The starting design was an 88-residue minibinder that lay with its second helix against a DUF1330 domain-containing protein from Enterobacteriaceae, possibly just one domain of that protein.

Target sequence: MLHDKSAYLVGNFTITNPLLMKEYLAQAGPLVQTFGGKMVLSTDALKPLEGSAQAVFIIIQFPDMEKASSFYQSEEYAPVKQLRIEATTGGFLALTDDQSAHN

Starting binder: MVLSEEEAKKKLEELAKKIEKLMEKVENPIYYILLAFVAGFIKSLLKNPEKYPKREKVIKKMLKTFSHEDPRTVAKKLFRIMVAFQQQ

Predicted structure:
């Protein structure tokens, strides 16, 4: 049986519209859970020591890369994604595995 | 005290309502993020109860947090309870 590594959605951004961000989160939170996503870390006080970054930093763990990619590309997420894009600026959103992990 | 399947469902619906009301009170988006994930977790427990045989423990712990008056404290505790349960 193929055994997949966990995948992580990593976000770094600044919230520019808090009310719209709340609307986004009300829809995104349940949807992330539908794809098996679990919040690992959430802060609005990221402190860059070297380089630059935005204050909000999140990590969501998914069972594998297929689940993480399916969440992001899902028809259900597409309109929800637009709320986040309008509510935030800067930074990045990325998917990664953990190449040091064991199952 | 052991909850029946029907009692567990009723208490999860109560939790969902309490979390929704808490989300209305919280202005800081970070605490709202925590509550949004807890809400999704509660919906998952409602939809797939067989996936979570130990859900009675998390239900009881979460209901207990609403004795606190500070919405931000409740939000943090609910989230920590969820994370601890998911890591078992």

Along helix 2, the binder's P29 met target I15 and P18, while Y32, I33 and A36 gathered around target L25. Binder I30 rested on target T43 and D44, and F37 reached a largely nonpolar patch that included target V32, M39 and I60. From helix 4, F79 and Q86 touched target M39 and K38, respectively.

All structures and outcomes here are a model's predictions, and none has been checked by experiment. Each mutant was made by swapping binder residues in the parent sequence, the best design up to that point, and replaced it only if it did better.

## Mutant 1: L34R

L34, on helix 2, only grazed target S42. Swapping it for arginine brought a large predicted gain, and the mutant became the parent sequence. R34 hydrogen-bonded to both the backbone and the side chain of S42, so a long hydrogen-bond donor probably suited this polar spot on a target strand better than leucine did. Elsewhere, binder Y32 picked up target I15, and F37 gave up a backbone hydrogen bond with target Q33.

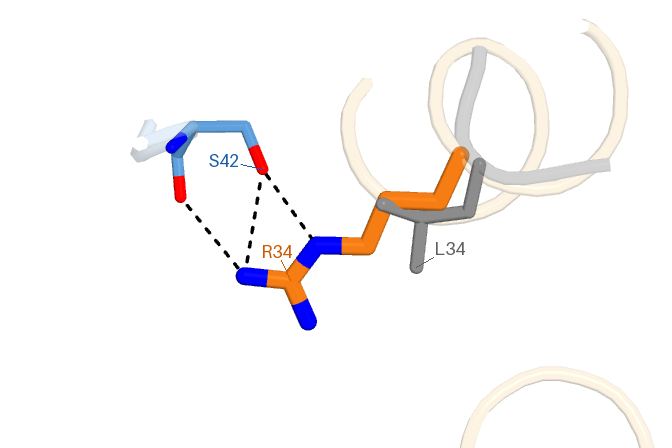
L34R beside target S42, with the old side chain in gray, the new one in orange and the target in blue. Throughout, dashed lines are the polar contacts of just the one model drawn; a bond that most other predictions lack is treated as absent in the text.

## Mutant 2: P29M and H68G

P29 sat early in helix 2 against target I15 and V56, while H68, in a loop, had no lasting contact with the target. The pair gave a predicted gain and was carried forward. M29 kept I15 and traded V56 for target M21 and K22, although binder M23 and V26 lost backbone hydrogen bonds with K22, and Y32 let go of I15. G68 stayed clear of the target. Methionine's flexible, nonpolar chain may have fitted the target helix better, but neither swap was tried alone.

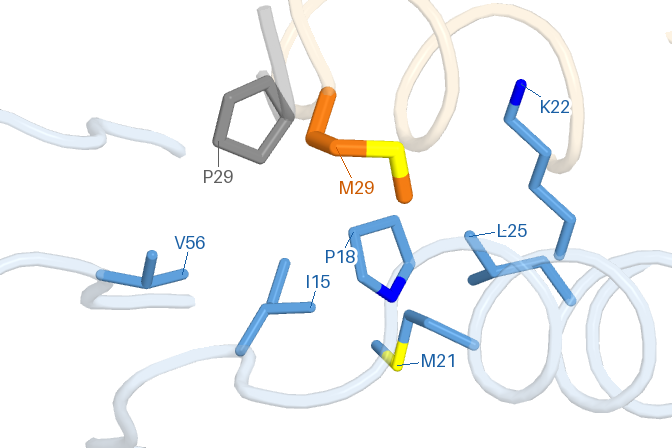
P29M among target I15, P18, M21, K22 and V56.

## Mutant 3: G40A

G40, farther along helix 2, made only faint contact with target G29, P30 and Q33. Alanine produced a predicted gain, and this mutant took over as the parent sequence. The added methyl group packed against G29 and P30, probably filling a small gap, and alanine also favors a helix more than glycine does. Binder M29 gained target P18 and Y52 formed a hydrogen bond to target Q33, while K43 slipped off target P30.

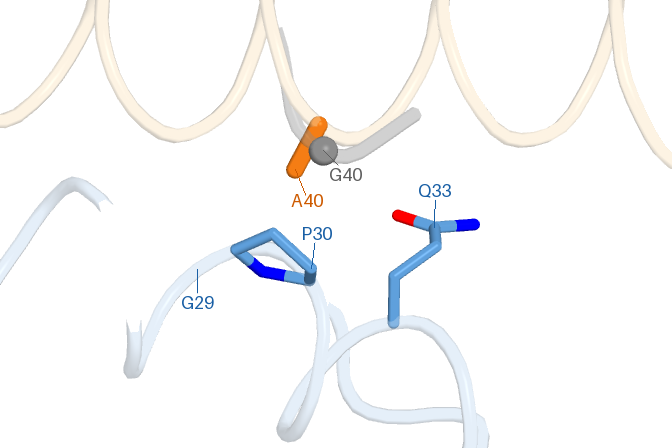
G40A facing target G29, P30 and Q33.

## Mutant 4: R34Y

R34 held target S42 by hydrogen bonds to its backbone and side chain. With tyrosine there, the result was a predicted loss. Y34 packed on S42 and kept the backbone bond but not the side-chain one, suggesting that a hydroxyl on a rigid ring could do only part of arginine's job.

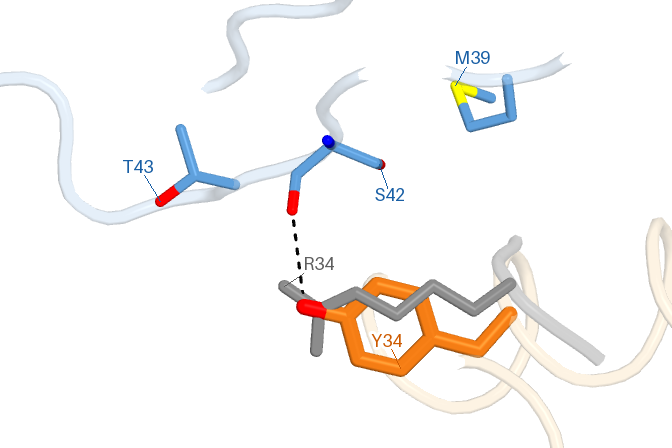
R34Y near target M39, S42 and T43.

## Mutant 5: I30Q and A36I

I30 lay across target S42, T43 and D44, and A36 just brushed target L25. A large predicted loss followed. Q30 kept those neighbors and added a hydrogen bond to S42, and I36 packed on L25 and target A26. However, binder R34 lost its bond to the S42 side chain, M29 lost target I15, and F37 lost target I60. Competition for S42 or extra bulk at position 36 could each have unsettled the helix.

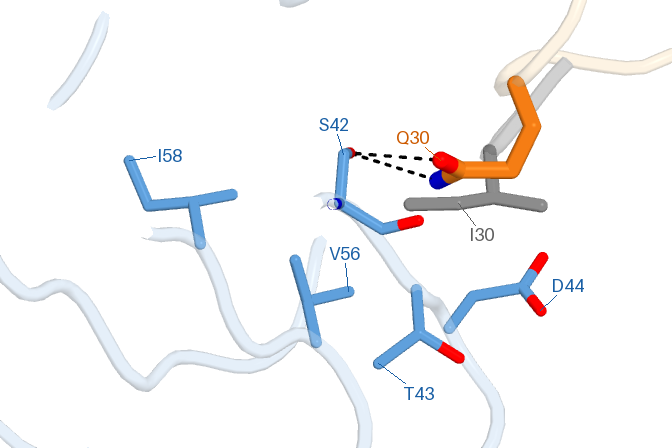
I30Q beside target S42, T43 and D44.

## Mutant 6: I30L

This swap moved the branch point of I30, the side chain covering target S42, T43 and D44. The prediction was essentially unchanged, so isoleucine stayed. L30 covered the same residues, which suggested that the exact shape of this nonpolar side chain mattered little.

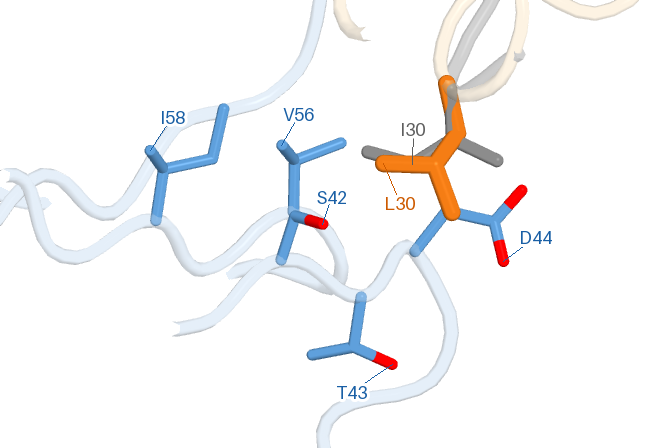
I30L against target S42, T43 and D44.

## Mutant 7: I30N

Here a short amide replaced the isoleucine resting on target S42, T43 and D44. It came out as a predicted loss. N30 hydrogen-bonded to S42 and the backbone of T43, but binder R34 no longer bonded to S42 at all, and Y52 lost target Q33. As with glutamine, a polar residue here appeared to make its bonds at the arginine's expense.

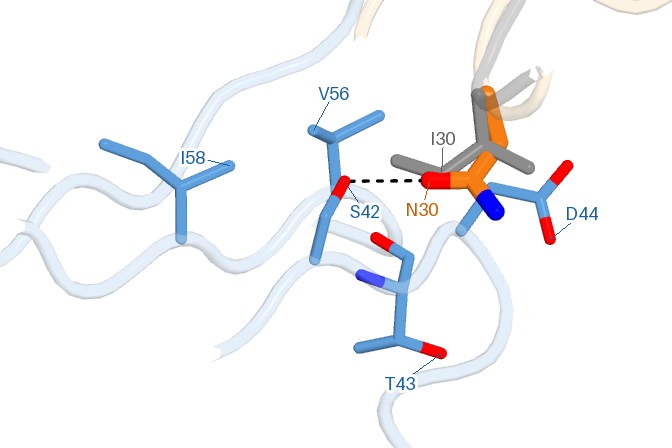
I30N next to target S42, T43 and D44.

## Mutant 8: R34F

Phenylalanine took the place of the arginine bonded to target S42, and the model returned a predicted loss. F34 leaned on S42 but had no side-chain donor to offer it, and binder Y52's bond to target Q33 disappeared too. Packing alone seemed a poor substitute for hydrogen bonds here.

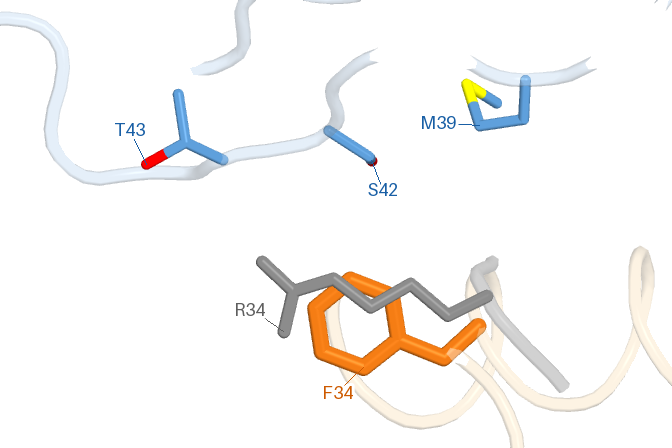
R34F near target M39, S42 and T43.

## Mutant 9: M29H and A36L

M29 nestled among target I15, P18, M21 and K22, while A36 sat at the edge of target L25. Together the swaps caused a large predicted loss. The model could not place this binder reliably, so there were no contacts to interpret. A polar ring in a mostly nonpolar site and crowding at position 36 were both plausible causes.

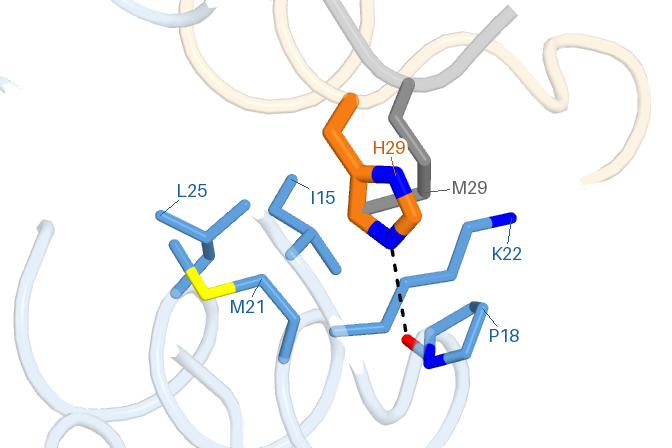
M29H with target I15, P18, M21, K22 and L25.

## Mutant 10: Y32D

Y32 lay against K22 and L25 on a target helix. The predicted loss with aspartate was large. D32 formed a salt bridge with K22 but no longer reached L25. An exposed salt bridge competes with water, and this one probably could not repay the loss of the ring's broad nonpolar contact.

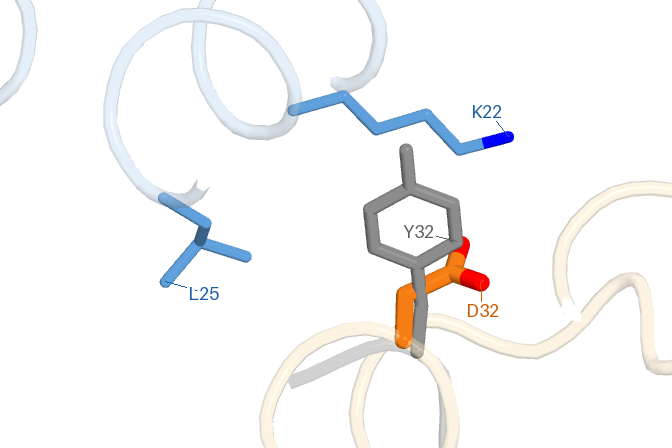
Y32D alongside target K22 and L25.

## Mutant 11: F37I and S44T

F37 packed against target V32, M39 and I60, and binder S44 touched target Q33. This mutant showed a large predicted loss, with no dependable binding position. Isoleucine may have been too short for the phenylalanine's patch, and both new residues were beta-branched, which helices tolerate less well. Their separate effects remained unknown.

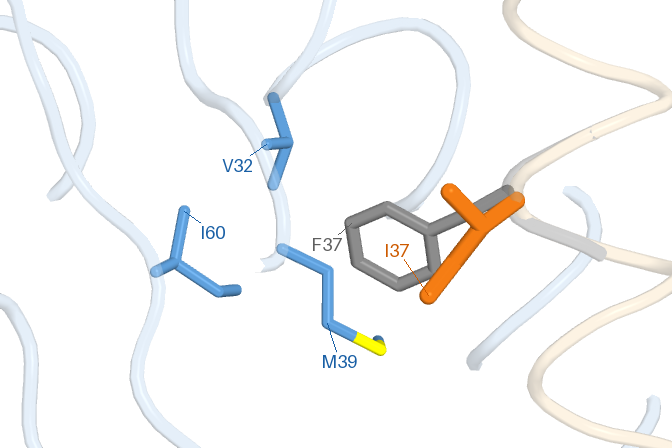
F37I by target V32, M39 and I60, with the mutant superimposed on the parent's pose.

## Mutant 12: F79Y

F79 reached from helix 4 to target M39. Adding a hydroxyl made no real difference to the prediction, and the parent sequence was kept. Y79 preserved the M39 contact and hydrogen-bonded to target S42. The new bond may only have offset the cost of taking the hydroxyl out of water.

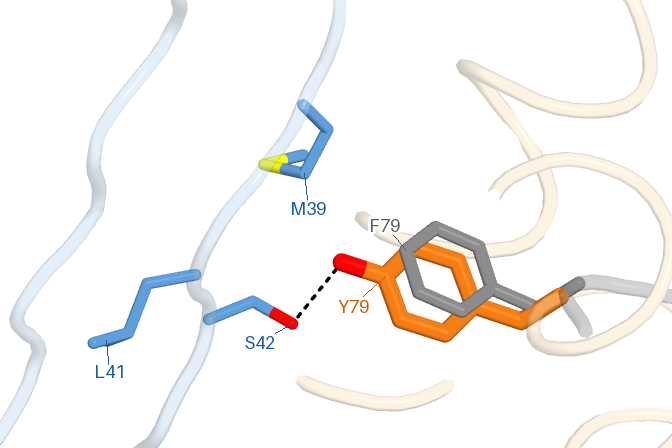
F79Y near target M39, L41 and S42.

## Mutant 13: R34I and F79M

R34 supplied hydrogen bonds to target S42, and F79 rested on target M39. Changing both led to a predicted loss. I34 and M79 each packed on M39, leaving the arginine's bonds unreplaced, and binder M29 lost target P18. That fitted the earlier results at position 34, though F79M may have contributed.

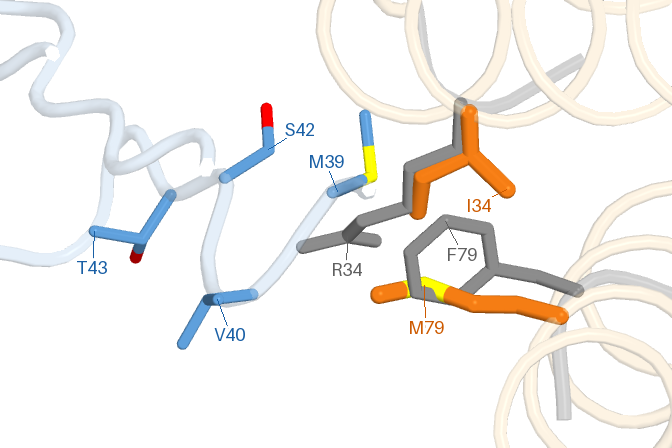
R34I and F79M around target M39 and S42.

## Mutant 14: Y32A and A40V

Y32 covered target K22 and L25, and A40 fitted against target G29 and P30. The outcome was a large predicted loss. A32 retained only K22. V40 additionally reached target Q33, while binder S44 and Y52 both lost hold of that residue, and Q86 lost its backbone bond with target K38. Removing the ring and crowding Q33 could both have hurt.

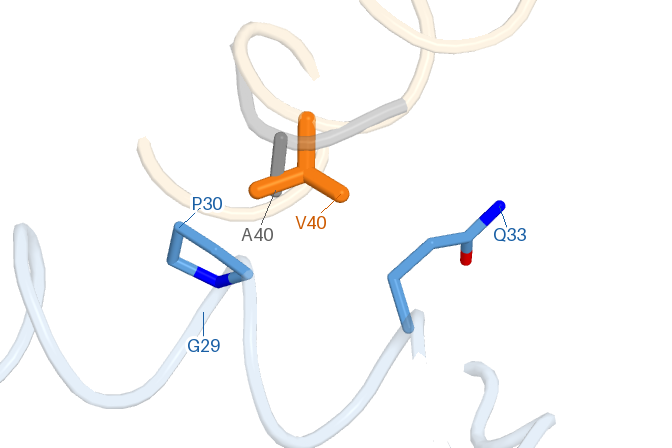
A40V facing target G29, P30 and Q33.

## Mutant 15: R34Q and F37G

These swaps replaced the arginine bonded to target S42 and the ring packed on target V32, M39 and I60. A large predicted loss resulted. Q34 bonded to the S42 side chain but not its backbone, and G37 scarcely met target Q33 and M39. The vacated nonpolar patch was a likely cause, along with a weaker hold on S42 and a more flexible helix.

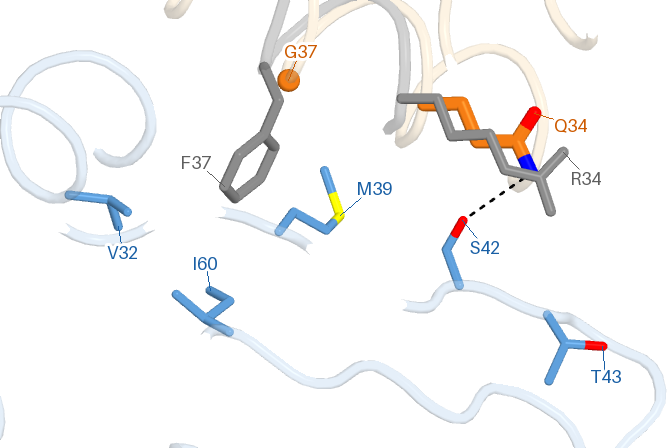
F37G and R34Q with target V32, M39, S42 and I60.

## Mutant 16: R34S

R34, the partner of target S42, was shortened to serine, giving a predicted loss. S34 hardly reached S42 and made neither hydrogen bond. Polarity was apparently not enough without length.

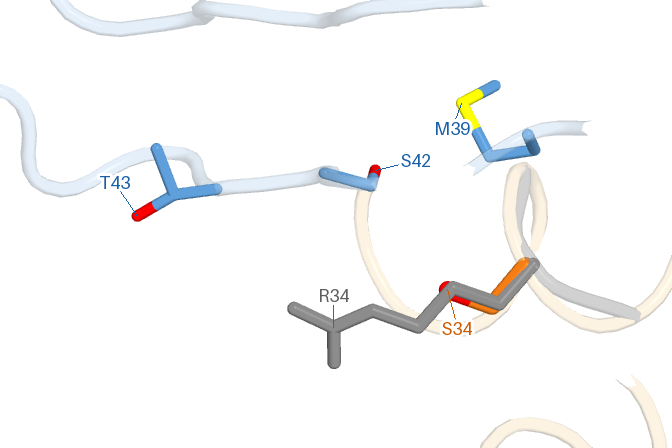
R34S near target M39, S42 and T43.

## Mutant 17: E5P

E5, in helix 1, had no persistent contact with the target. Proline left the prediction about level and was not kept. P5 also stayed away from the interface, and it was probably tolerated because proline disrupts little near the start of a helix.

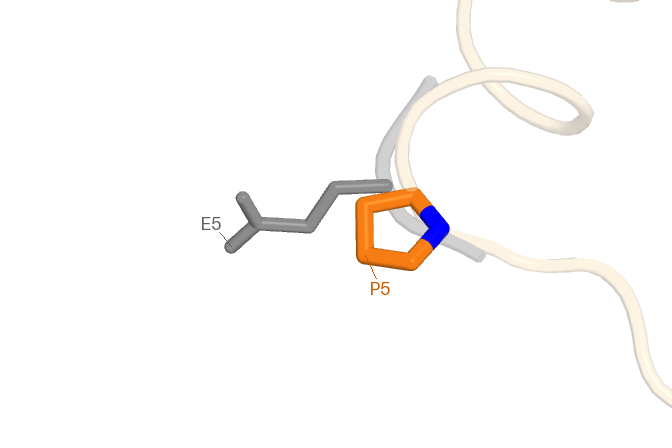
E5P, with no target residue close enough to draw.

## Mutant 18: Y32H and F41T

Y32 spanned target K22 and L25, whereas F41 only skimmed target Q33. This combination ended in a large predicted loss. T41 remained marginal, and H32 kept K22 but lost L25, even as binder I33 gained target M39 and I58. Losing L25 echoed the other swaps at position 32, although F41 may also have supported the binder's own fold.

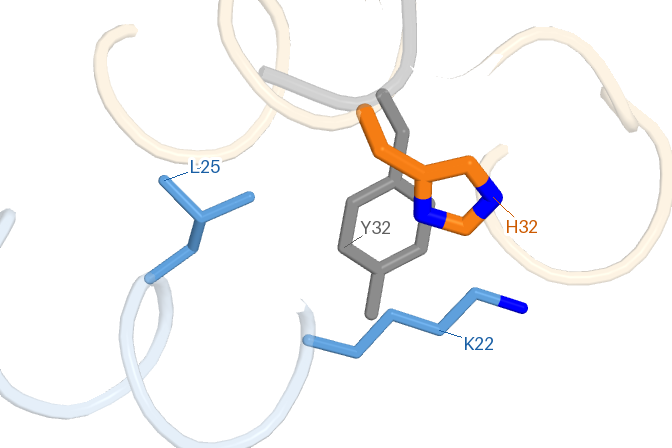
Y32H alongside target K22 and L25.

## Mutant 19: I33N and A40V

I33 packed on target L25, and A40 on target G29 and P30. The two swaps added up to a large predicted loss. N33 still touched L25 and hydrogen-bonded to target S42, while binder R34 lost its bond to that side chain. V40 again reached target Q33, binder S44 lost it, and F37 lost target I60. A polar group amid nonpolar packing, the bulkier valine, or both may have been responsible.

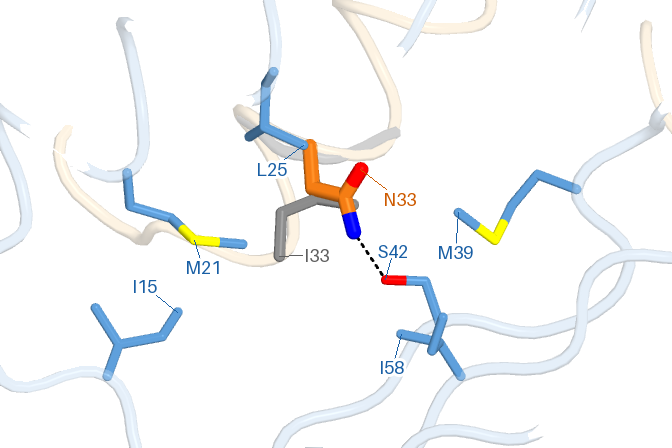
I33N among target M21, L25, M39, S42 and I58.

## The best design

The best design overall was mutant 3, which carried L34R, P29M, H68G and G40A. It had a confidently modelled interface and represented a large predicted gain over the start.

Final binder: MVLSEEEAKKKLEELAKKIEKLMEKVENMIYYIRLAFVAAFIKSLLKNPEKYPKREKVIKKMLKTFSGEDPRTVAKKLFRIMVAFQQQ

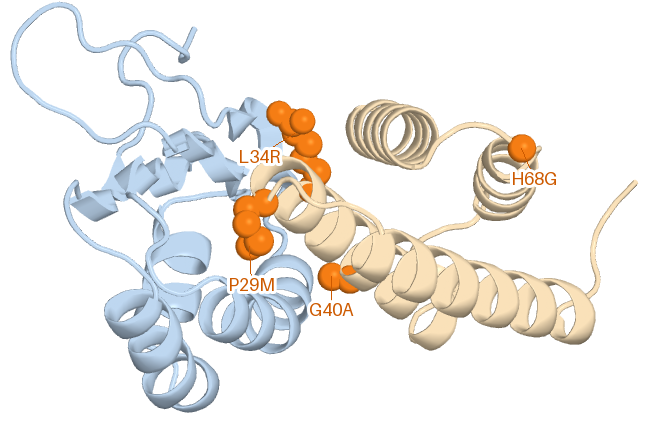
The final complex, with the target in pale blue, the binder in pale orange and the side chains changed from the start as orange spheres.

## What this target wants

The predictions favored a mostly nonpolar face on binder helix 2, with arginine at position 34 bonding to both the backbone and side chain of target S42. Around it they favored tyrosine at 32 to cover target K22 and L25, isoleucine or leucine at 30 over target S42 to D44, and alanine at 40 against target G29 and P30. On helix 4, phenylalanine and tyrosine at 79 served equally well on target M39.

The case for methionine at 29, isoleucine at 33, alanine at 36 and phenylalanine at 37 was less direct, because those positions changed only in paired swaps. The same caveat applied to avoiding valine at 40.

The predictions argued against shrinking the rings at 32 and 37, adding bulk at 36, or placing amides at 30 and 33, where they appeared to compete with the arginine for target S42. A new hydrogen bond or salt bridge was a poor trade when it cost existing packing or displaced the arginine's bonds.